# Mutations in a minibinder modelled against a PadR-family regulator

## The covered surface

The binder covered a stretch of helices and adjoining loops on the transcription regulator PadR N-terminal domain-containing protein. This surface combined aromatic side chains, exposed backbone around glycines and prolines, and several basic residues. The binder was an 80-residue minibinder with three helices. All structures and binding outcomes described here were computed, and none came from an assay.

Target sequence: MKHDHRGEFEKRGGRGPRVFAPGDLKLLLLALIAEQPCHGYDLIRRIEGLFDGAYSPSPGVIYPTLTFLEESELISGDADGGKKRYTITDAGRLFLSEQAVALDGVRMRIDVSKRSLRGHDRPPEIHEAVHNLRHALHSHHGHWSPEEIVRVAALLNGTAQAIADGRDQ

Starting binder: QSFLDSLTPEERELFEAFMEMQADFDEYMEENDLDYEKDSDKVYKELLKMFKKFLKKFGENAVEFMEFLFSVEFEYYLEN

Modelled complex:
Amino acid sequence: MKHDHRGEFEKRGGRGPRVFAPGDLKLLLLALIAEQPCHGYDLIRRIEGLFDGAYSPSPGVIYPTLTFLEESELISGDADGGKKRYTITDAGRLFLSEQAVALDGVRMRIDVSKRSLRGHDRPPEIHEAVHNLRHALHSHHGHWSPEEIVRVAALLNGTAQAIADGRDQ
Amino acid sequence: QSFLDSLTPEERELFEAFMEMQADFDEYMEENDLDYEKDSDKVYKELLKMFKKFLKKFGENAVEFMEFLFSVEFEYYLEN
């Protein structure tokens, strides 16, 4: 008999509550599919849209969760031009109606998190600049030559020093 | 890195392995010039292949594990 893996993680004491509760992702995906049948990548983009582009969930989390929802018969996936299109089932709609309060909680946590993600402690212009910098660093995809490491580290350290020096002047 | 300090050693190992898998997947997409919208079936199949390899190492209950990773991924993103 397989372990209840969720129970083991929930036993850790001394931590503050996580923003998303167990089961939130399943409810969110199910609700989105109920609003409009769609492909898996559409769901990633729709969740990103709920966060106004500030957060995009990993495909590695979304697609396996969709497989679970389909195996639980809460959604149905059909071939659509080489892609899998998901629609909610009657069982899925019933599950959503039974979890309406929990779903409201998910939507509220998203709204609160959106405000936090917009850089509560940074002006929008600075937040955007940091975002652009993060994208530039990710263009290396973990492949760093020694020369590129030295160059980029010098740029970053120099920028940090210049920012700090301006504050002290 | 206060978020990472809040994870148990097992949770940190899982999260770091997941981030490595994400980097490998991003590299696969770039090396093959793939587009999520145009190549979604191929992308989905490769992602599941990588994810199944990941799950053989870490867990028997994929759903509970995926819900944990979603929560951890989001909270890490909030701090970075």
């Amino acid at each position: 008999m397989k372990h209840d893996h969720r129970g083991e993680f929930e036993k850790r004491g001394g931590r503050g509550p996580r923003v998303f509760a167990p089961g939130d992702l399943k409810l969110l995906l199910l609700a989105l599919i109920a609003e409009q049948p769609c492909h898996g990548y559409d769901l990633i983009r729709r969740i990103e849209g709920l966060f106004d582009g500030a957060y995009s969930p990993s495909p590695g989390v979304i697609y396996p969760t969709l497989t679970f929802l389909e195996e639980s018969e809460l959604i149905s996936g059909d071939a659509d031009g080489g892609k899998k299109r998901y629609t909610i089932t009657d069982a899925g709609r019933l599950f959503l109606s039974e979890q309406a309060v929990a779903l409201d909680g998910v939507r509220m946590r998203i709204d609160v998190s959106k405000r936090s993600l917009r850089g509560h402690d940074r002006p929008p212009e600075i937040h955007e600049a940091v975002h652009n910098l993060r994208h530039a660093l990710h263009s290396h995809h973990g492949h760093w030559s020694p020369e590129e490491i030295v160059r980029v580290a010098a740029l970053l350290n120099g920028t940090a020093q210049a920012i700090a020096d301006g504050r002290d002047q | 890195q206060s978020f990472l300090d809040s994870l148990t050693p097992e949770e940190r190992e899982l999260f770091e392995a997941f981030m490595e898998m994400q980097a490998d997947f991003d590299e696969y997409m770039e090396e093959n010039d793939l587009d999520y919208e145009k190549d979604s079936d191929k992308v989905y199949k490769e992602l599941l292949k990588m994810f199944k390899k990941f799950l053989k190492k870490f867990g028997e209950n994929a759903v509970e594990f995926m819900e944990f990773l979603f929560s951890v991924e989001f909270e890490y993103y909030l701090e970075n």

Each mutant was built on the current lead, the best design up to that point, and compared with it. Residues belong to the binder unless identified as the target's.

## The two ends of the binder

The paired mutations T8S and E11D were a predicted loss for binding. T8 had only grazed target R15, while E11 in helix 1 formed a salt bridge with that arginine and lay against target F9. The mutant could not be placed reliably. Aspartate's shorter reach may have mattered, but the mutations were not separated.

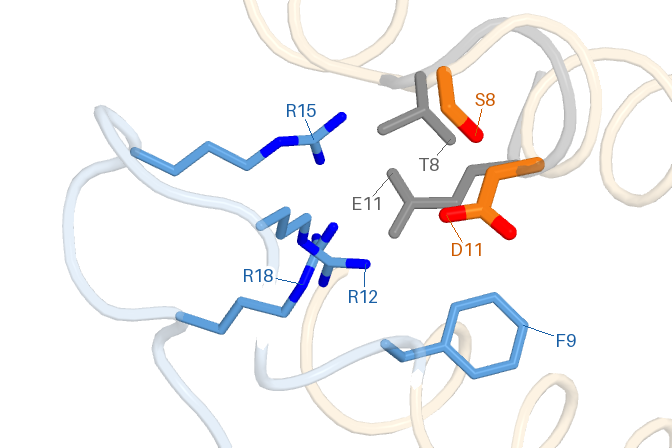
E11D and T8S overlaid on the earlier pose near target F9, R15 and R18, with old side chains gray, new ones orange and target residues blue. Here and below, any dashes link polar atoms that lie close in one sampled model; the discussion ignores those that don't recur across predictions.

Y77F, late in helix 3, greatly improved predicted binding and became the current lead. The tyrosine had rested on target A54 and Y55 and hydrogen-bonded to the A54 backbone. Phenylalanine gave up that bond, kept the packing and reached target L117, suggesting that the hydroxyl had held the ring in a less favorable position. Q22 also switched its hydrogen bond from target S58 to the target G60 backbone.

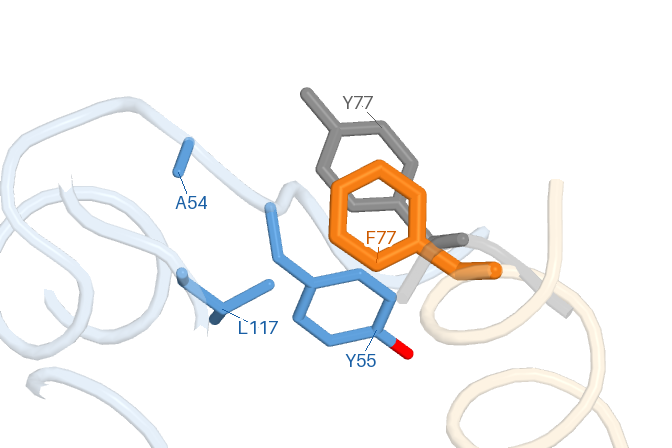
Y77F beside target A54, Y55 and L117.

## Helix 2 and the adjoining contacts

L47H in helix 2 was expected to lower affinity sharply. Leucine had covered target P59, G60 and Y63, and the histidine mutant yielded no dependable pose. A polar, flat ring probably suited this largely nonpolar patch poorly.

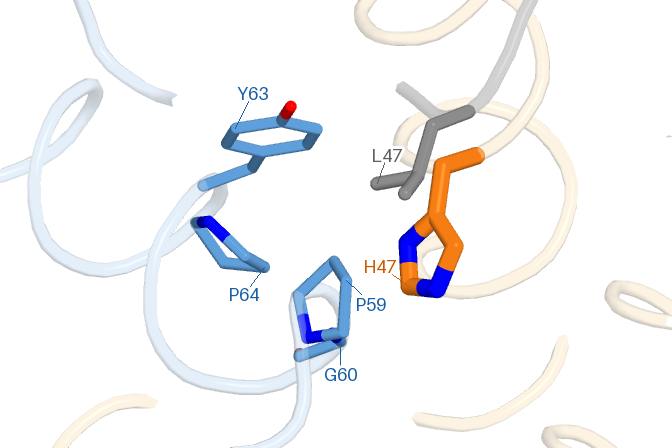
L47H near target P59, G60, Y63 and P64.

Set against the current lead, the L47A/F58M mutant was a much weaker binder in the model. Alanine retained target Y63 but no longer reached P59 or G60, and methionine lost the contact F58 had made with target F9. Either loss of nonpolar packing could have contributed.

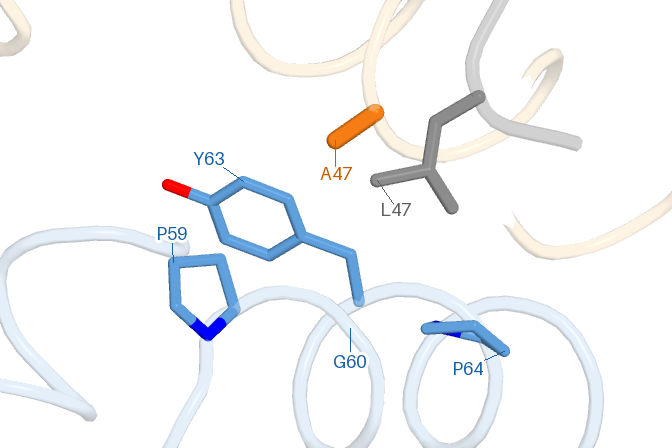
L47A beside target P59, G60, Y63 and P64.

The Y44L/E67R mutant showed greatly reduced predicted binding. Leucine at 44 still met target Y63 but could not reproduce the tyrosine's hydrogen bonds to target T67 and Y86. E67, in helix 3, had hydrogen-bonded to the target backbone from G23 through K26, whereas arginine merely touched target P22. Backbone NH groups at the start of a helix favor a carboxylate, so the charge reversal was a plausible cause, though not an isolated one.

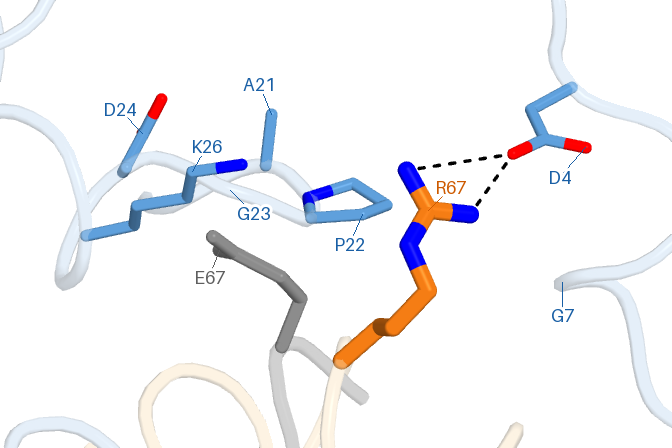
E67R near target P22, G23, D24 and K26.

With E67D alone, predicted affinity decreased relative to the current lead. Aspartate formed a salt bridge with target K26 and kept the bond to the target G23 backbone, but lost the other backbone bonds. Charge alone therefore seemed insufficient, and glutamate's extra methylene probably let the carboxylate seat properly.

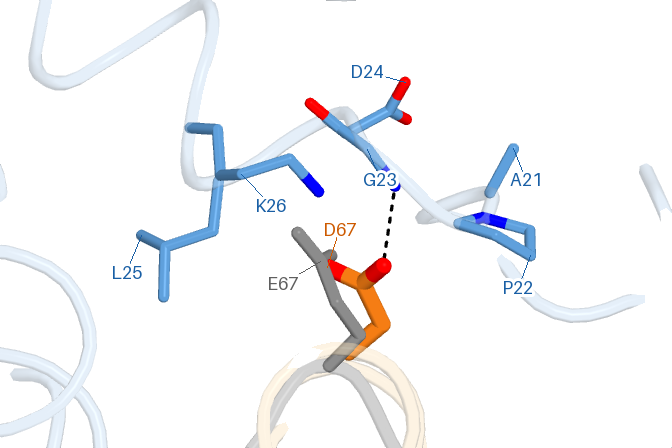
E67D beside the target segment from A21 to K26.

E37L, in the loop before helix 2, was a large predicted loss for binding. Leucine preserved the packing against target Y41 but could not form the salt bridge to target R45. That ion pair was the likeliest explanation, although E67 also lost its bond to the target D24 backbone.

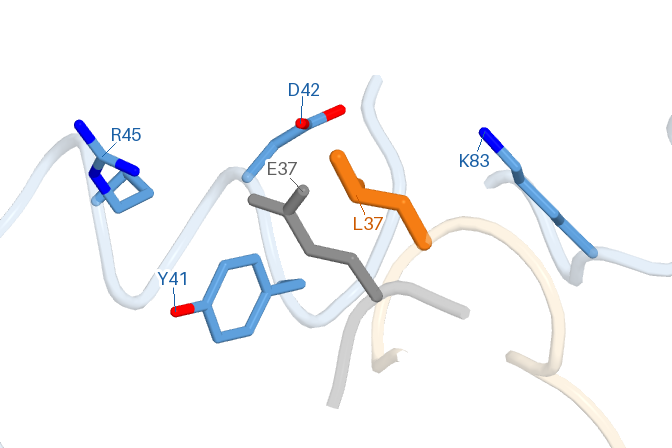
E37L near target Y41, R45 and K83.

## Polar contacts along helices 3 and 1

F77Q together with N80Q improved predicted binding, and both were carried into the current lead. Q77 left target A54 and L117, stayed on Y55, and gained contact with target H138 and a hydrogen bond to the target S56 backbone. Q80 brushed H138, where N80 had had no consistent partner. Elsewhere, D26 bonded to target H141, and D41 engaged target K83 and the K84 backbone. A well-placed amide may have offset the lost ring, but neither mutation could be credited alone.

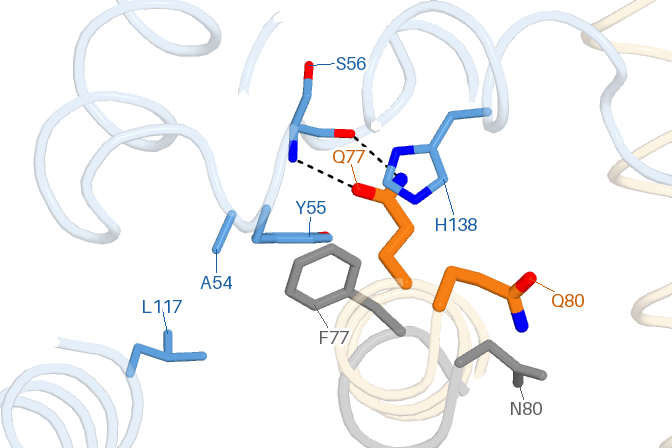
F77Q and N80Q near target Y55, S56 and H138.

Q22N in helix 1 was expected to lower affinity. Glutamine had lain against target S58 while bonding to the target G60 backbone, and the shorter asparagine bonded only to S58, suggesting that reach mattered. The new D26 and D41 contacts also vanished, as they did in several unrelated mutants, so they may have been marginal.

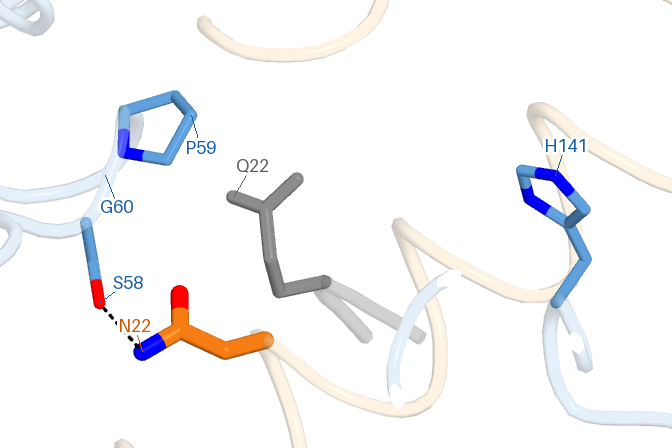
Q22N beside target S58, P59 and G60.

The E67D/S71E mutant was modelled as a weaker binder than the current lead. D67 again kept only the G23 bond from the target backbone network. E71, in helix 3, gained a salt bridge to target R18 but lost the serine's hydrogen bond to the target F20 backbone. Since E67D had been unfavorable alone, the part played by S71E remained uncertain.

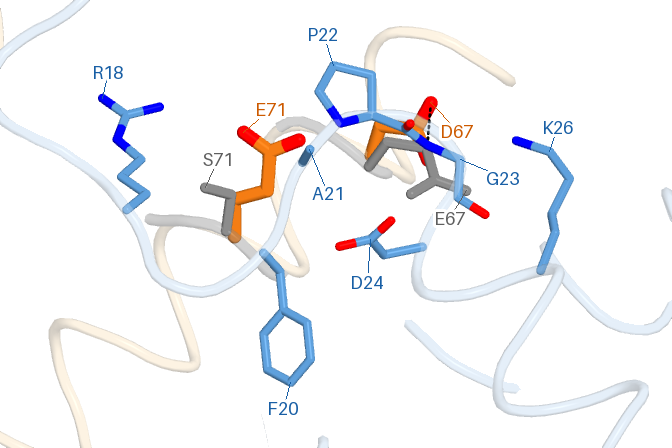
E67D and S71E near target R18, F20, G23 and K26.

The S6T/S71E mutant showed reduced predicted binding. Position 6 had no lasting target contact with either side chain. E71 rested on target F20 without the backbone bond, and this time formed no salt bridge, while E67 lost its contacts with target D24 and L25. The pattern suggested that a small hydroxyl fitted position 71 better, although an effect of S6T could not be excluded.

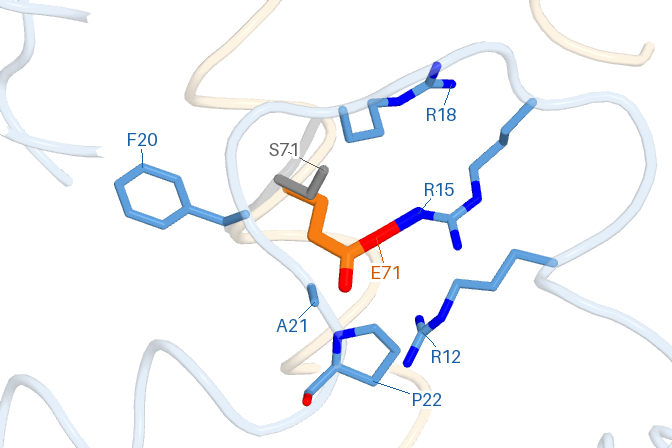
S71E near target R18, F20, A21 and P22.

With E75R in helix 3, predicted affinity fell steeply. Glutamate had lain along target R18 and bonded to the target V19 backbone. Arginine lost both interactions and bonded to the target P17 backbone instead. It probably suffered from bringing positive charge near R18 and from being unable to accept the original hydrogen bond.

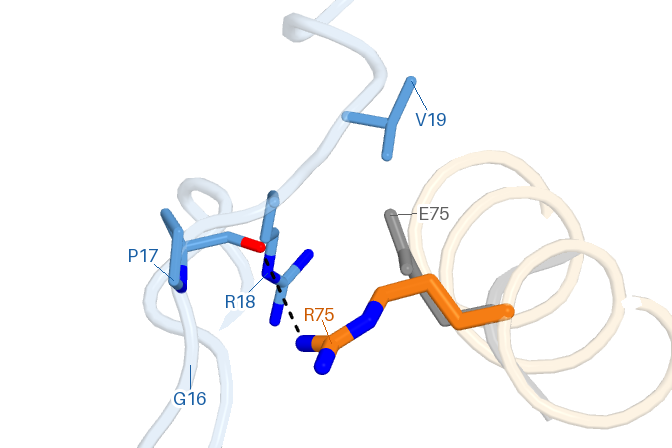
E75R beside target P17, R18 and V19.

## Nonpolar positions across the three helices

F18E in helix 1 was a large predicted loss for binding. The ring had covered target S58, G60 and V61, and no reliable complex emerged with glutamate. The mutation presumably removed close packing and put a charge where it had no partner.

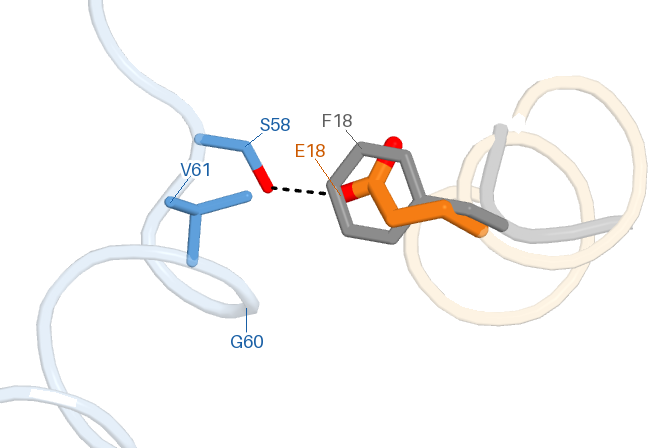
F18E near target S58, G60 and V61.

The combination of D26S and L47F greatly worsened predicted binding. Serine lost the helix 1 hydrogen bond to target H141. F47 kept target P59, G60 and Y63 but lost P64, while F18 came off target V61 and Q22 lost its bond to the target G60 backbone. The bulkier ring may have displaced its neighbors, though its effect was not separated from that of D26S.

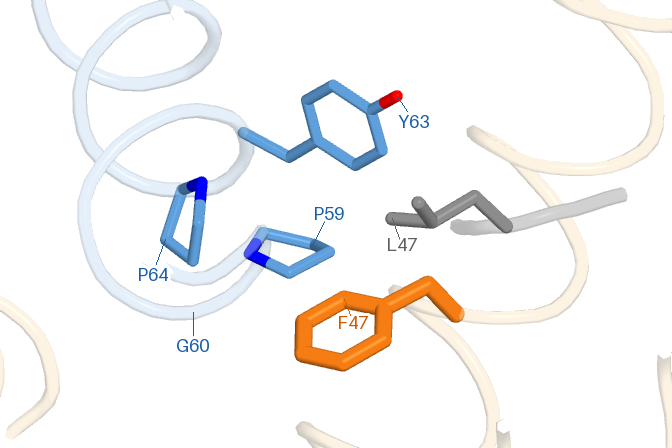
L47F beside target P59, G60, Y63 and P64.

F65Y in helix 3 was expected to lower affinity. Phenylalanine had touched target F9, whereas tyrosine held no stable target contact, and Y44 lost its bond to target Y86. The added hydroxyl may have disfavored the ring's earlier position.

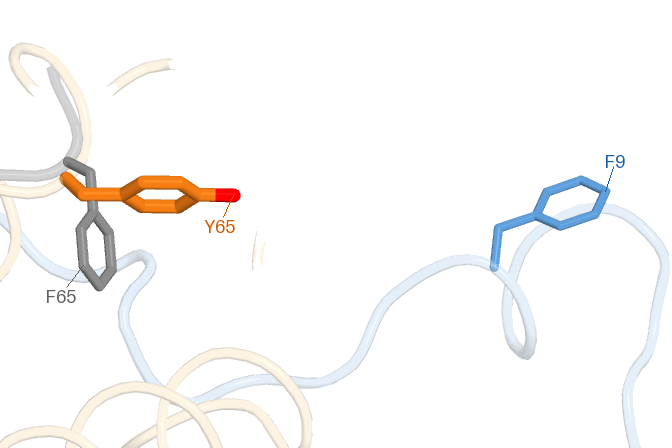
F65Y near target F9.

Against the current lead, the L7F mutant was a much weaker predicted binder. L7, in the N-terminal loop, had only skimmed target R18, yet the mutant gave no trustworthy pose. So slight a contact did not explain the result, and disturbed packing within the binder was one possibility.

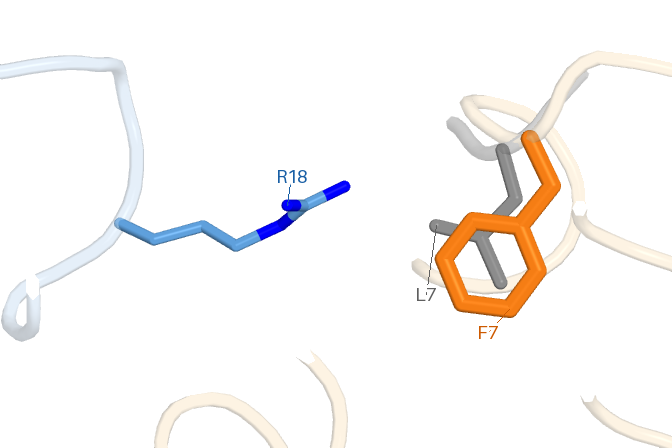
L7F overlaid on the earlier pose near target R18.

The E37Q/F74R mutant showed greatly reduced predicted binding. Q37 kept target Y41 and gained a backbone hydrogen bond with target K83 but, like leucine, lost the salt bridge to target R45. R74, in helix 3, stayed against target F20, F51 and Y55 but lost V19, bringing a charge into a hydrophobic pocket. Both mutations were plausible causes.

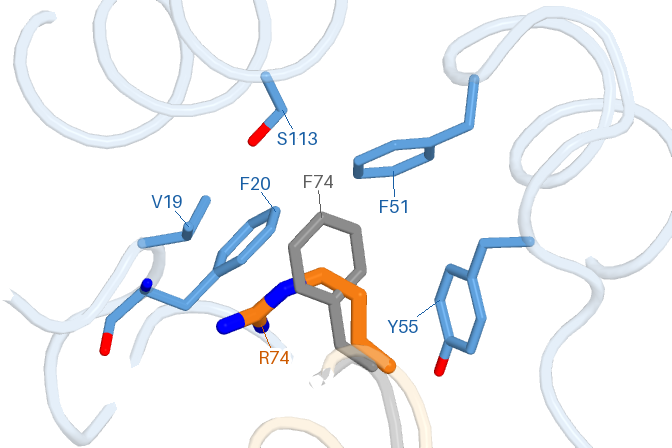
F74R among target V19, F20, F51 and Y55.

With L78K, at the end of helix 3, predicted affinity decreased. Leucine had packed against target A54 and Y55, while lysine left both and touched target L117. Its flexible, charged side chain probably covered this nonpolar edge less well.

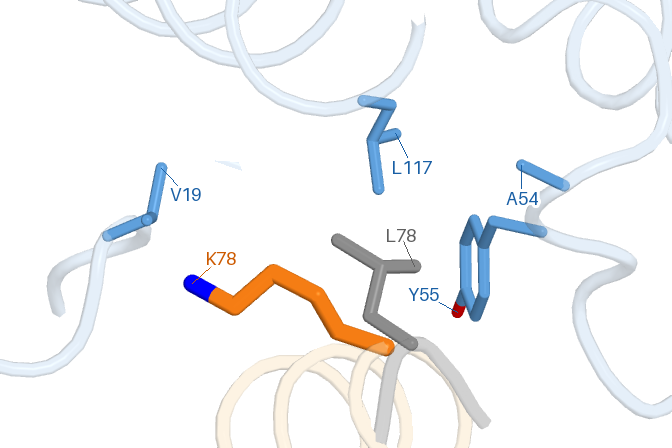
L78K near target A54, Y55 and L117.

## The complex and the target's preferences

The best design carried Y77Q, reached by way of phenylalanine, and N80Q. It was predicted to bind far better than the starting binder, with a confidently modelled interface.

Final binder: QSFLDSLTPEERELFEAFMEMQADFDEYMEENDLDYEKDSDKVYKELLKMFKKFLKKFGENAVEFMEFLFSVEFEYQLEQ

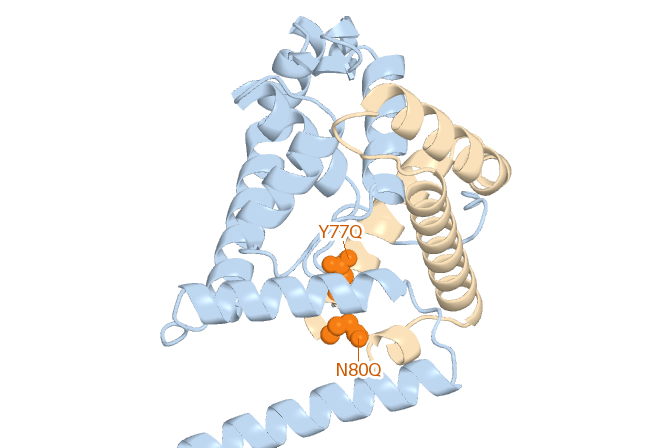
The final complex, with the target pale blue, the binder pale orange and side chains that differ from the start shown as orange spheres.

The predictions favored nonpolar side chains over the middle of the site, with F18 on target G60 and V61 and leucine at 47 against target P59, G60, Y63 and P64. They also favored F65 by target F9, L78 on target A54 and Y55 and, on evidence from a double mutant only, F74 among target V19, F20, F51 and Y55.

The preferred polar residues had specific charge and reach: glutamate at 67 for the target G23–K26 backbone, at 37 for target R45 and at 75 for target R18 and V19, and glutamine at 22 for the target G60 backbone. Y44, bonded to target T67 and Y86, and S71, bonded to the target F20 backbone, had support only from paired mutations. At 77, phenylalanine was preferred to tyrosine, and glutamine, accompanied by Q80, did better still.

The predictions argued against shortening E67 or Q22, neutralizing E37, reversing the charge of E75, enlarging L7, or placing polar or charged groups on the nonpolar patches.